The binder, a nanobody, covered a surface of the ketosteroid isomerase homolog from Catalinimonas alkaloidigena built mostly of β-strands, with a helix and loops alongside. Aromatic and aliphatic side chains lay there among polar and charged ones.

Target sequence: MMELTKKQVVAAEEALIAAMRRNDAEALDPMLHDALIFHTPDGQRVTKAMDLDAHRSGGMVVHTFEVRERHVEIVGDTAVLSFHLNGSASVFGQPMDGQFRYLRVWKWLDRRLQVIGGSFIRIE

Starting binder sequence: QVQLQESGGGLVQAGGSLRLSCAASGNINSDWLFGWYRQAPGKEREFVAGINKYGTSYADSVKGRFTISRDNAKNTVYLQMNSLKPEDTAVYYCAAVSSWFMLIYWGQGTQVTVSS

Modelled complex:
Amino acid sequence: MMELTKKQVVAAEEALIAAMRRNDAEALDPMLHDALIFHTPDGQRVTKAMDLDAHRSGGMVVHTFEVRERHVEIVGDTAVLSFHLNGSASVFGQPMDGQFRYLRVWKWLDRRLQVIGGSFIRIE
Amino acid sequence: QVQLQESGGGLVQAGGSLRLSCAASGNINSDWLFGWYRQAPGKEREFVAGINKYGTSYADSVKGRFTISRDNAKNTVYLQMNSLKPEDTAVYYCAAVSSWFMLIYWGQGTQVTVSS
């Protein structure tokens, strides 16, 4: 059994961020577990289907996705990430900016890393 | 969770006016983009108008004819549609972006038909 490493998790996270910047729902799909649950700062529960639909909307343009202070903890086949994201985008032609603290959980399943859960809070 | 309910669609003669309403259930933050898309038969859904705490935005095709406004006390957004043209015929969907850019809520849509 291959041991999960921080290097593998960081590479998966960077690939996820890159796919999100491009709104590449086809690339995102295999990175997200079908049972994914994600919480937003205003308490909304987001499923995989809802997340992919947002990227398919055609209205989002990402300008900045800067990750800082990334911490990775590995627990068996699971990784817990904490990081700061400074983001800037235009959505439906309106600017949207923010700073957030993310918690993201990756799990090695079906011979790949998949996001199984997460949350983020606004820190301004 | 947030649910959106559109109203005010219908049939109208070219040159006429309609006012669409979208009431939101649940708390919508001032940072949220609250607005309208439309989808004509055989076409992709396109942006029409949006409002958040920073201001309003309009698609070029409706600028000067449509006005978006928001009543925060009623948690409702309005689209005043003037000087309607047959090409404005579409299903109009209310939309709210609940997080920075990762989640979009949609209404069920309301039909607007502009006859020549």

Residues are numbered sequentially along each chain, without an antibody numbering scheme. All structures were computed, and each effect came from comparing predicted interfaces rather than from measurement.

At the start, the binder's CDR3 set W100 against target F65, G87, S88, D97 and F100, and L103 against target Q44, V46 and M50. CDR1 and CDR2 both reached target Q94. Each trial made substitutions in the parent, meaning the best design up to that point.

## Trial 1: L33A and W100R

With L33A and W100R present, the binder's hold on the target was predicted to loosen. Binder L33 had rested against target V91, F92 and Q94, while W100 had covered the patch around target F65 and F100. The variant could not be placed reliably, so its contacts were unknown, but both substitutions plausibly sacrificed hydrophobic packing. The parent was kept.

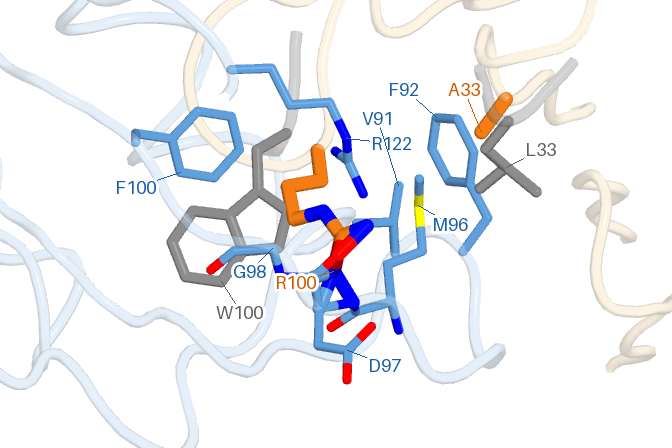
L33A and W100R near target V91, F92, M96 and F100, with old side chains in gray, new ones in orange and target residues in blue. Dashes in these pictures mark polar contacts in a single prediction; a bond that most other predictions lack is treated as absent in the text.

## Trial 2: A96V and W100R

Once A96V and W100R were made, binding was expected to decrease relative to the parent. Binder A96 had made no lasting contact, and the variant found no dependable pose. A charged arginine may have suited the tryptophan's aromatic surroundings poorly, although valine could also have disturbed the base of CDR3. Neither was retained.

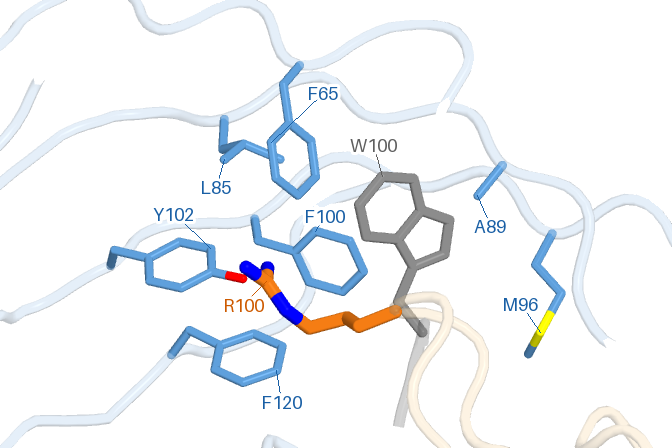
W100R, with the variant laid onto the parent's pose, among target F65, M96, F100 and F120.

## Trial 3: L33K and S99G

In this binder, L33K and S99G reduced predicted binding and were discarded. Binder S99 had only grazed target D42 and M96, whereas L33 had lain against target V91 and F92. No trustworthy complex emerged. Lysine may have brought charge to a nonpolar contact, and glycine may have made CDR3 too flexible.

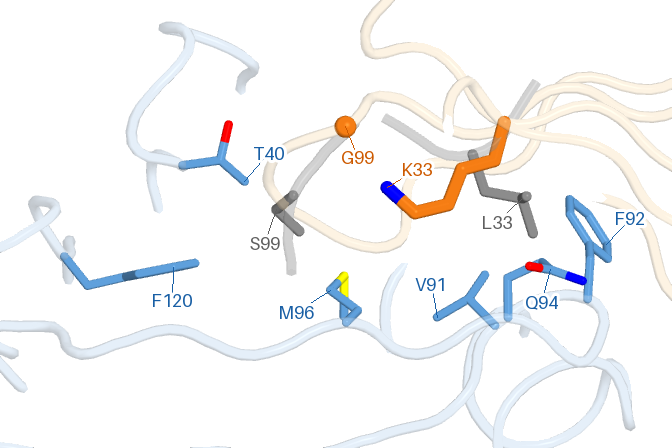
L33K and S99G with target V91, F92, Q94 and M96.

## Trial 4: D31E, W32H, G50L and S98K

When D31E, W32H, G50L and S98K were introduced, the modelled complex was weaker. Binder W32 had hydrogen-bonded to target D42 and leaned on Q44, and the backbone of binder G50 had bonded to target Q94. Binder D31 and S98 had been peripheral. With the new pose uncertain, no single cause could be identified, and the parent stood.

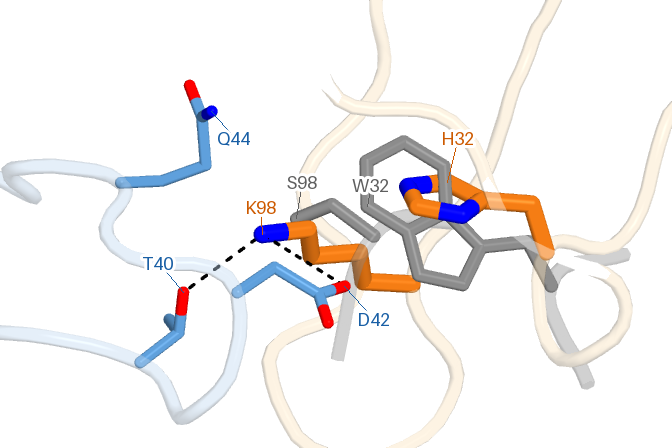
S98K and W32H beside target T40, D42 and Q44.

## Trial 5: Y54R, S57E, S98I and Y105Q

Swapped into the parent, Y54R, S57E, S98I and Y105Q impaired computed binding and were dropped. Binder S57 had touched target Q94, and binder Y105 had both packed against and hydrogen-bonded to target Q44; the other two had hardly met the target. Glutamine can hydrogen-bond but lacks a ring, which might have mattered, though no reliable pose was available to show it.

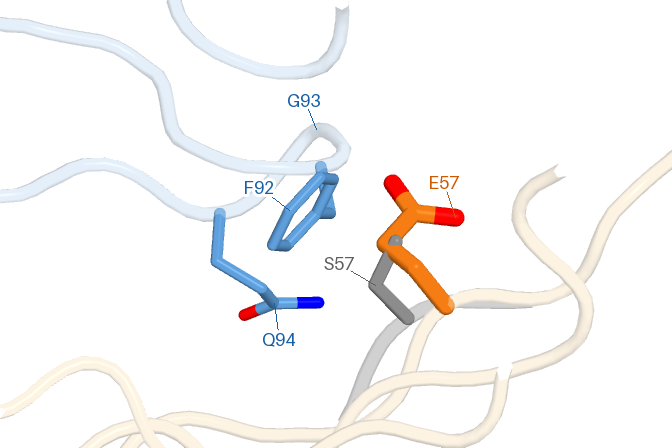
S57E in the binder near target F92, G93 and Q94.

## Trial 6: F101H and Y105S

On testing, F101H with Y105S came out behind the parent in the prediction. Binder F101 had nestled against target M60 and F65, and binder Y105 against target Q44. The variant's placement was unresolved, but two smaller, more polar side chains probably offered less packing surface. Both were set aside.

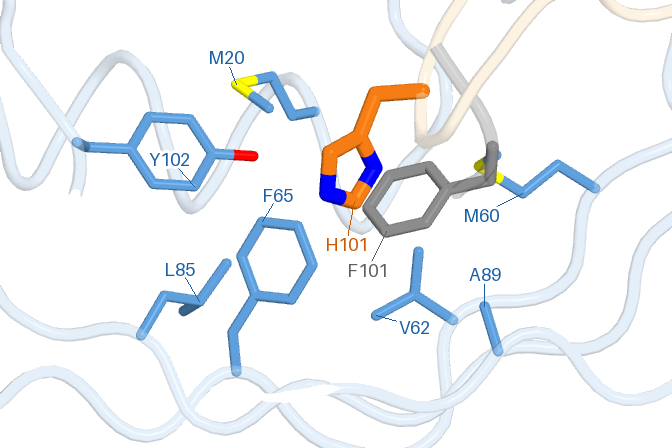
F101H among target M20, M60, V62 and F65.

## Trial 7: I51S, S99R, W100M and L103T

With I51S, S99R, W100M and L103T in place, the binder's grip was predicted to slacken. Binder I51 and S99 had made only glancing contacts, but W100 and L103 had occupied the hydrophobic patches around target F65 and V46, respectively. Shrinking both may explain why no convincing complex formed. The parent remained.

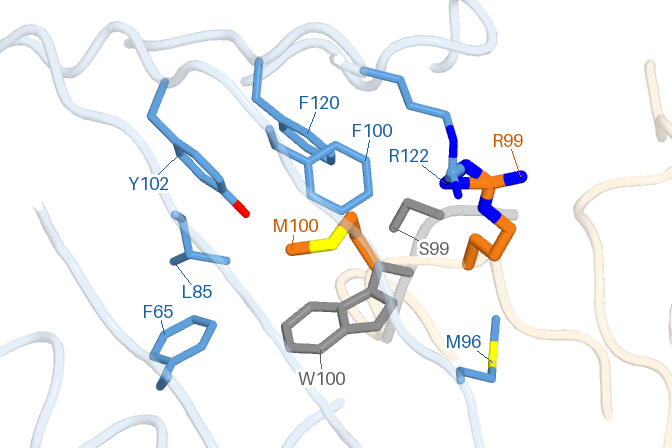
W100M and S99R with target F65, M96, F100 and R122.

## Trial 8: L33P, N52S, G55S and W100R

Once L33P, N52S, G55S and W100R were combined, binding was expected to fall below that of the parent, which was kept. Binder L33, N52 and G55 had all met target Q94, the last through a backbone hydrogen bond. Like the earlier W100R variants, this one had no clear pose. Arginine had never been tried alone, however, and proline could also have distorted CDR1.

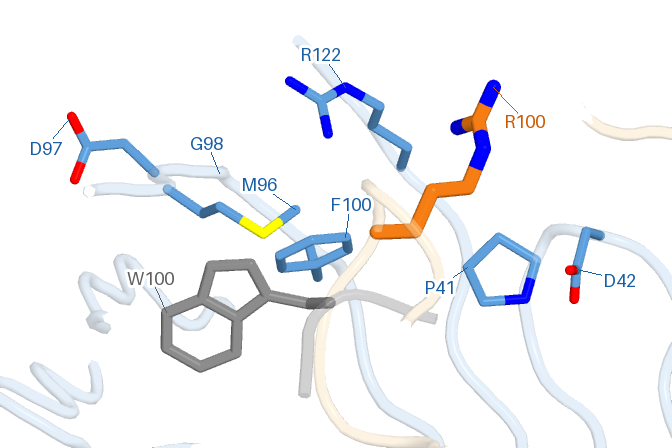
W100R near target P41, D42, F100 and R122.

## Trial 9: D31G and G50L

In this binder, D31G and G50L lowered modelled binding and were not kept. Binder D31 had merely brushed target M96 and R122, while the backbone of binder G50 had bonded to target Q94. Leucine may have been too bulky there, as perhaps in trial 4, but the pose was too uncertain to tell.

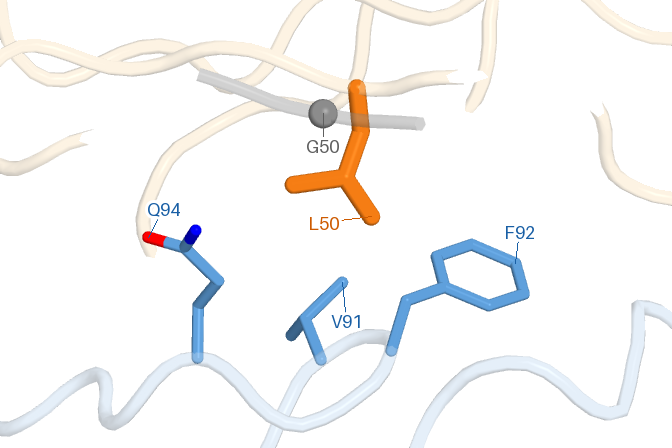
G50L beside target V91, F92 and Q94.

## Trial 10: S98E and S99D

When S98E and S99D were introduced, the predicted complex was about as tight as before. Both serines had scarcely reached the target. Binder E98 now hydrogen-bonded to target T40 and lay against D42 and Q44, binder D99 formed a salt bridge with target R122, and binder N27 gained hydrogen bonds to target D42 and Q44. Yet E98 also put negative charge close to target D42. That repulsion, and the cost of stripping water from charged groups, may have cancelled the gains. The parent stayed.

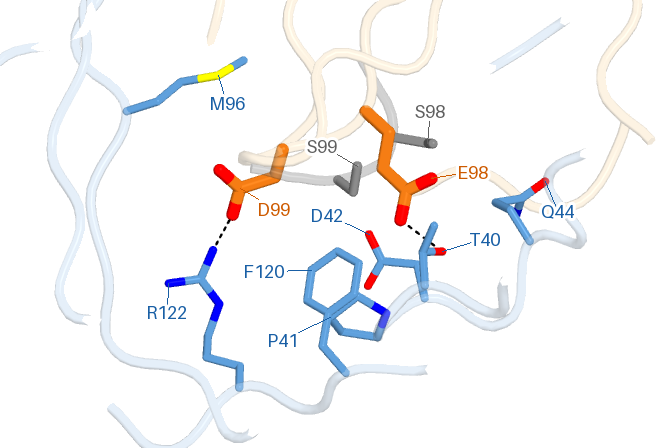
S98E and S99D with target T40, D42, Q44 and R122.

## Trial 11: G55S, F101S, M102F and L103F

Swapped into the parent, G55S, F101S, M102F and L103F boosted predicted binding, and the variant became the new parent. The pose shifted. Binder M102 had touched target M20, but F102 took over the patch formerly held by W100, contacting target F65, G87, S88, M96, D97 and F100. Binder F103 kept the leucine's contacts with target V46 and M50 and extended to F38, T40, D51 and A54.

Binder W100 now lay by target P41, D42 and R122, and S101, away from target M60 and F65, only skimmed target T40, P41, D42 and F120. Hydrogen bonds from binder positions 55 and 32 were lost, while the backbone of binder V2 gained one to target Q44. The two new rings probably fitted the hydrophobic patches better, although no substitution was isolated.

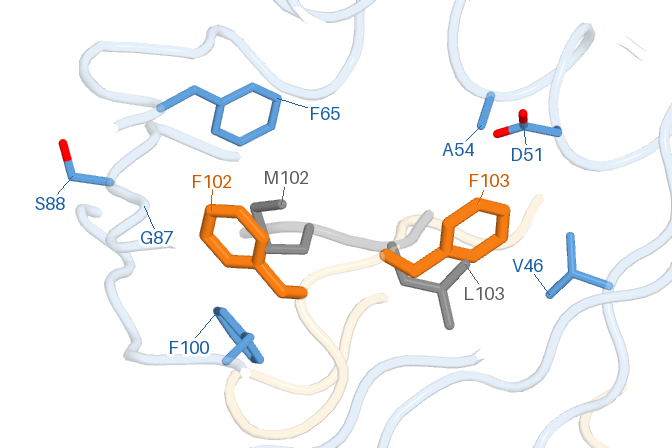
M102F and L103F, with the old binder laid onto the new pose, among target V46, A54, F65 and F100.

## Trial 12: W100D and S101Y

Tested together, W100D and S101Y came out ahead of the parent in the prediction, and both were carried forward. Where serine had made little contact, binder Y101 lay against target T40, P41, D42, F100 and F120 and hydrogen-bonded to T40 and D42. A ring tipped with a hydroxyl seemed well matched to this partly aromatic, partly polar site.

Binder D100 gave up the tryptophan's packing but made a backbone hydrogen bond to target R122, as binder S99 lost one. Tryptophan had apparently become dispensable once binder F102 filled its former place.

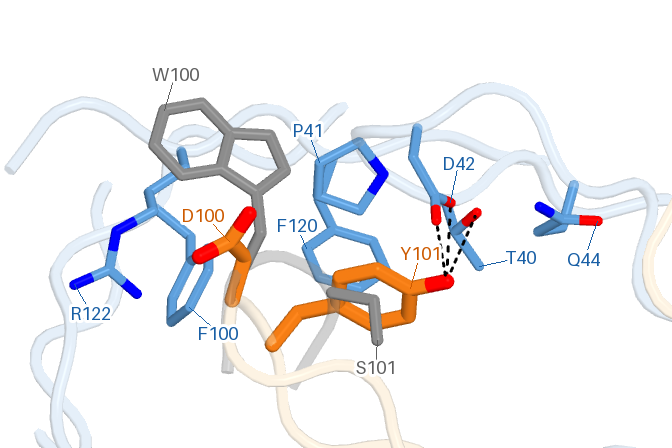
S101Y and W100D with target T40, D42, F120 and R122.

## Trial 13: G50S and V97A

With G50S and V97A present, the binder's hold was predicted to tighten greatly, and this variant became the parent. Binder G50 had by now no steady contact, and S50 only brushed target F92. Binder A97 kept the valine's contact with target F92 but lost V91. Elsewhere, binder Y37 regained a contact with target G59 that had come and gone in the previous two trials, and binder I104 reached target M60. The smaller alanine may have let the binder settle closer, but these modest changes did not fully explain so large a gain.

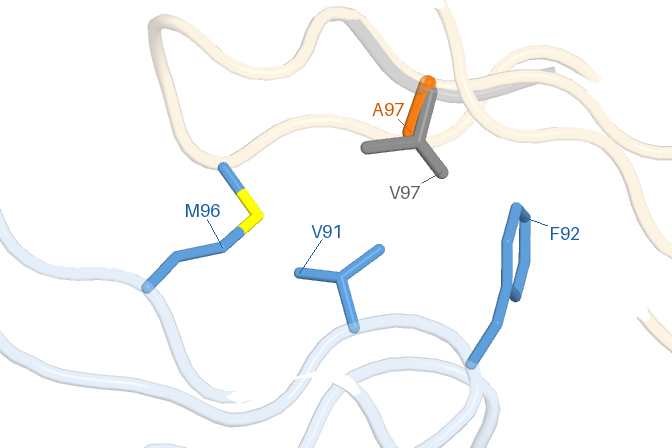
V97A beside target V91, F92 and M96.

## Trial 14: F34M and F103Y

Once F34M and F103Y were made, binding was expected to drop far below that of the parent, which was retained. Binder position 34 lost a faint contact with target F92. Binder Y103 still met target V46 and A54 and hydrogen-bonded to the backbone of target M50, but no longer packed against F38, M50 or D51. Binder W106 traded its hydrogen bond to target D53 for one to target S57, and binder N52 lost its bond to target Q94. The added hydroxyl may have pushed the ring out of a snug, largely nonpolar site, though F34M could have contributed.

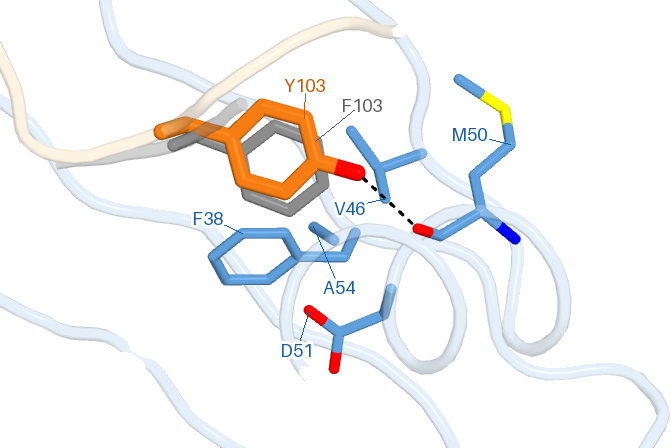
F103Y among target F38, V46, M50, D51 and A54.

## Trial 15: G35Y and Y105H

In this binder, G35Y and Y105H sharply reduced computed binding and were rejected. Binder G35 had just reached target F92, and binder Y105 had rested on target Q44 and M50. The variant lacked a credible pose. There may have been no room for tyrosine in place of glycine, and histidine may have covered target M50 less well.

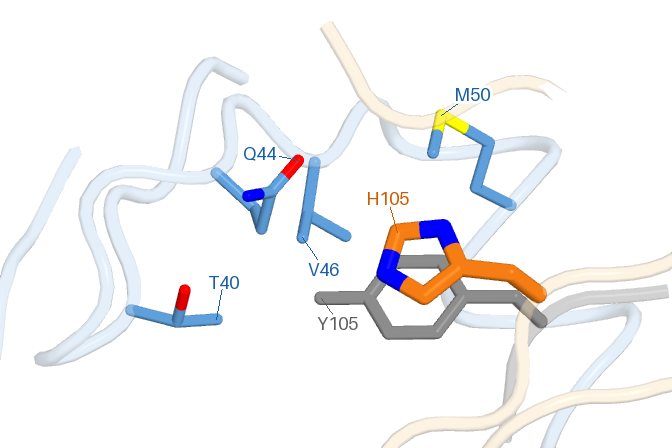
Y105H near target T40, Q44, V46 and M50.

## Trial 16: Y101R and Y105R

When Y101R and Y105R were introduced, the modelled complex was much weaker, so the parent stood. The substitutions removed the ring that had hydrogen-bonded to target D42 beside F100 and F120, along with the ring on target Q44 and M50. Although arginine could in principle pair with target D42, no dependable pose emerged, suggesting that charge was no substitute for aromatic shape.

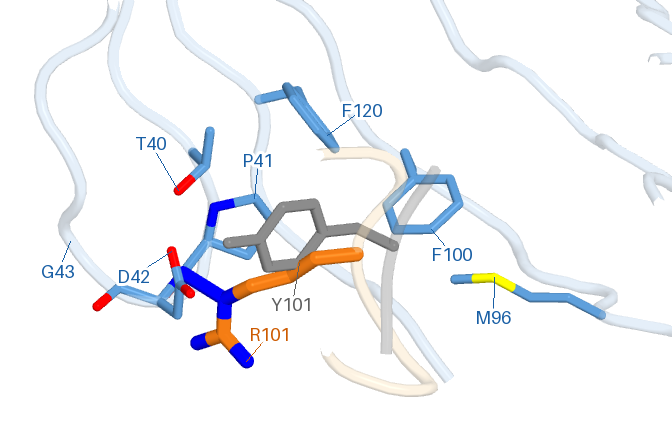
Y101R with target T40, P41, D42, F100 and F120.

## Trial 17: F102I and Y105T

Swapped into the parent, F102I and Y105T severely impaired predicted binding, and neither was adopted. Binder I102 touched target M60, G87 and A89 but lost the phenylalanine's contacts with F65, S88, M96, D97 and F100. Binder T105 left target M50 and hardly reached Q44, and binder W106 lost its hydrogen bond to target D53. Short, branched side chains apparently could not span what the rings had covered, though the two effects were not separated.

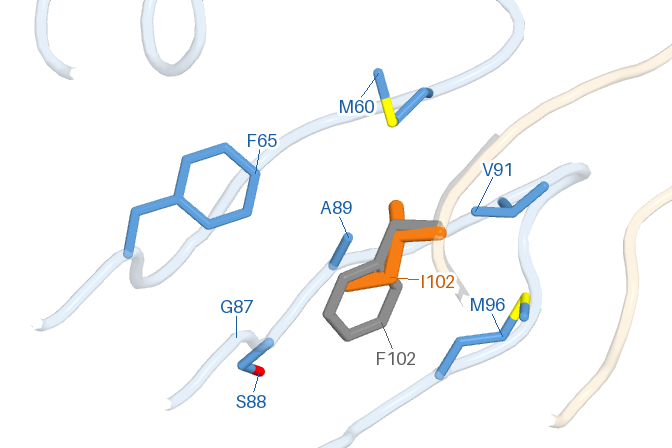
F102I among target M60, F65, G87, A89 and M96.

## The resulting design and its lessons

The best design came from trial 13 and was predicted to bind far better than the start, with a confidently modelled interface. It carried G50S, G55S, V97A, W100D, F101Y, M102F and L103F.

Final binder sequence: QVQLQESGGGLVQAGGSLRLSCAASGNINSDWLFGWYRQAPGKEREFVASINKYSTSYADSVKGRFTISRDNAKNTVYLQMNSLKPEDTAVYYCAAASSDYFFIYWGQGTQVTVSS

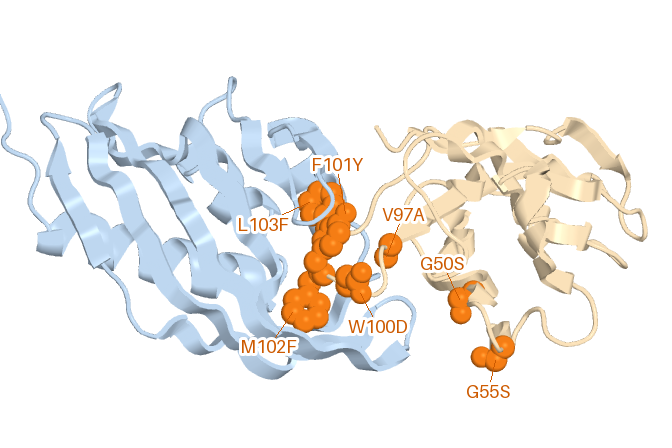
The whole final complex, with the target in pale blue, the binder in pale orange and side chains that differ from the start as orange spheres.

The predictions favored an interface carried by consecutive aromatic residues in CDR3. Tyrosine at binder position 101 combined packing against target F100 and F120 with a hydrogen bond to D42. Phenylalanine at 102 spanned target F65, M96 and F100, and phenylalanine at 103 fitted among target F38, V46, M50 and A54. In support, binder Y105 covered target Q44 and M50, W106 bonded to target D53, and L33, Y37, A97 and I104 gathered around target F92. Small side chains were favored at binder positions 50 and 97.

Because substitutions always came in groups, these preferences remained inferences. Within that limit, the predictions favored avoiding bulk at binder positions 35 and 50, the loss of leucine at 33, a hydroxyl on the ring at 103, and charged or short, branched replacements for the final rings at 101, 102 and 105. Extra hydrogen bonds and a salt bridge did not by themselves bring a predicted gain; the favored designs kept the target's hydrophobic patches covered with well-fitting rings.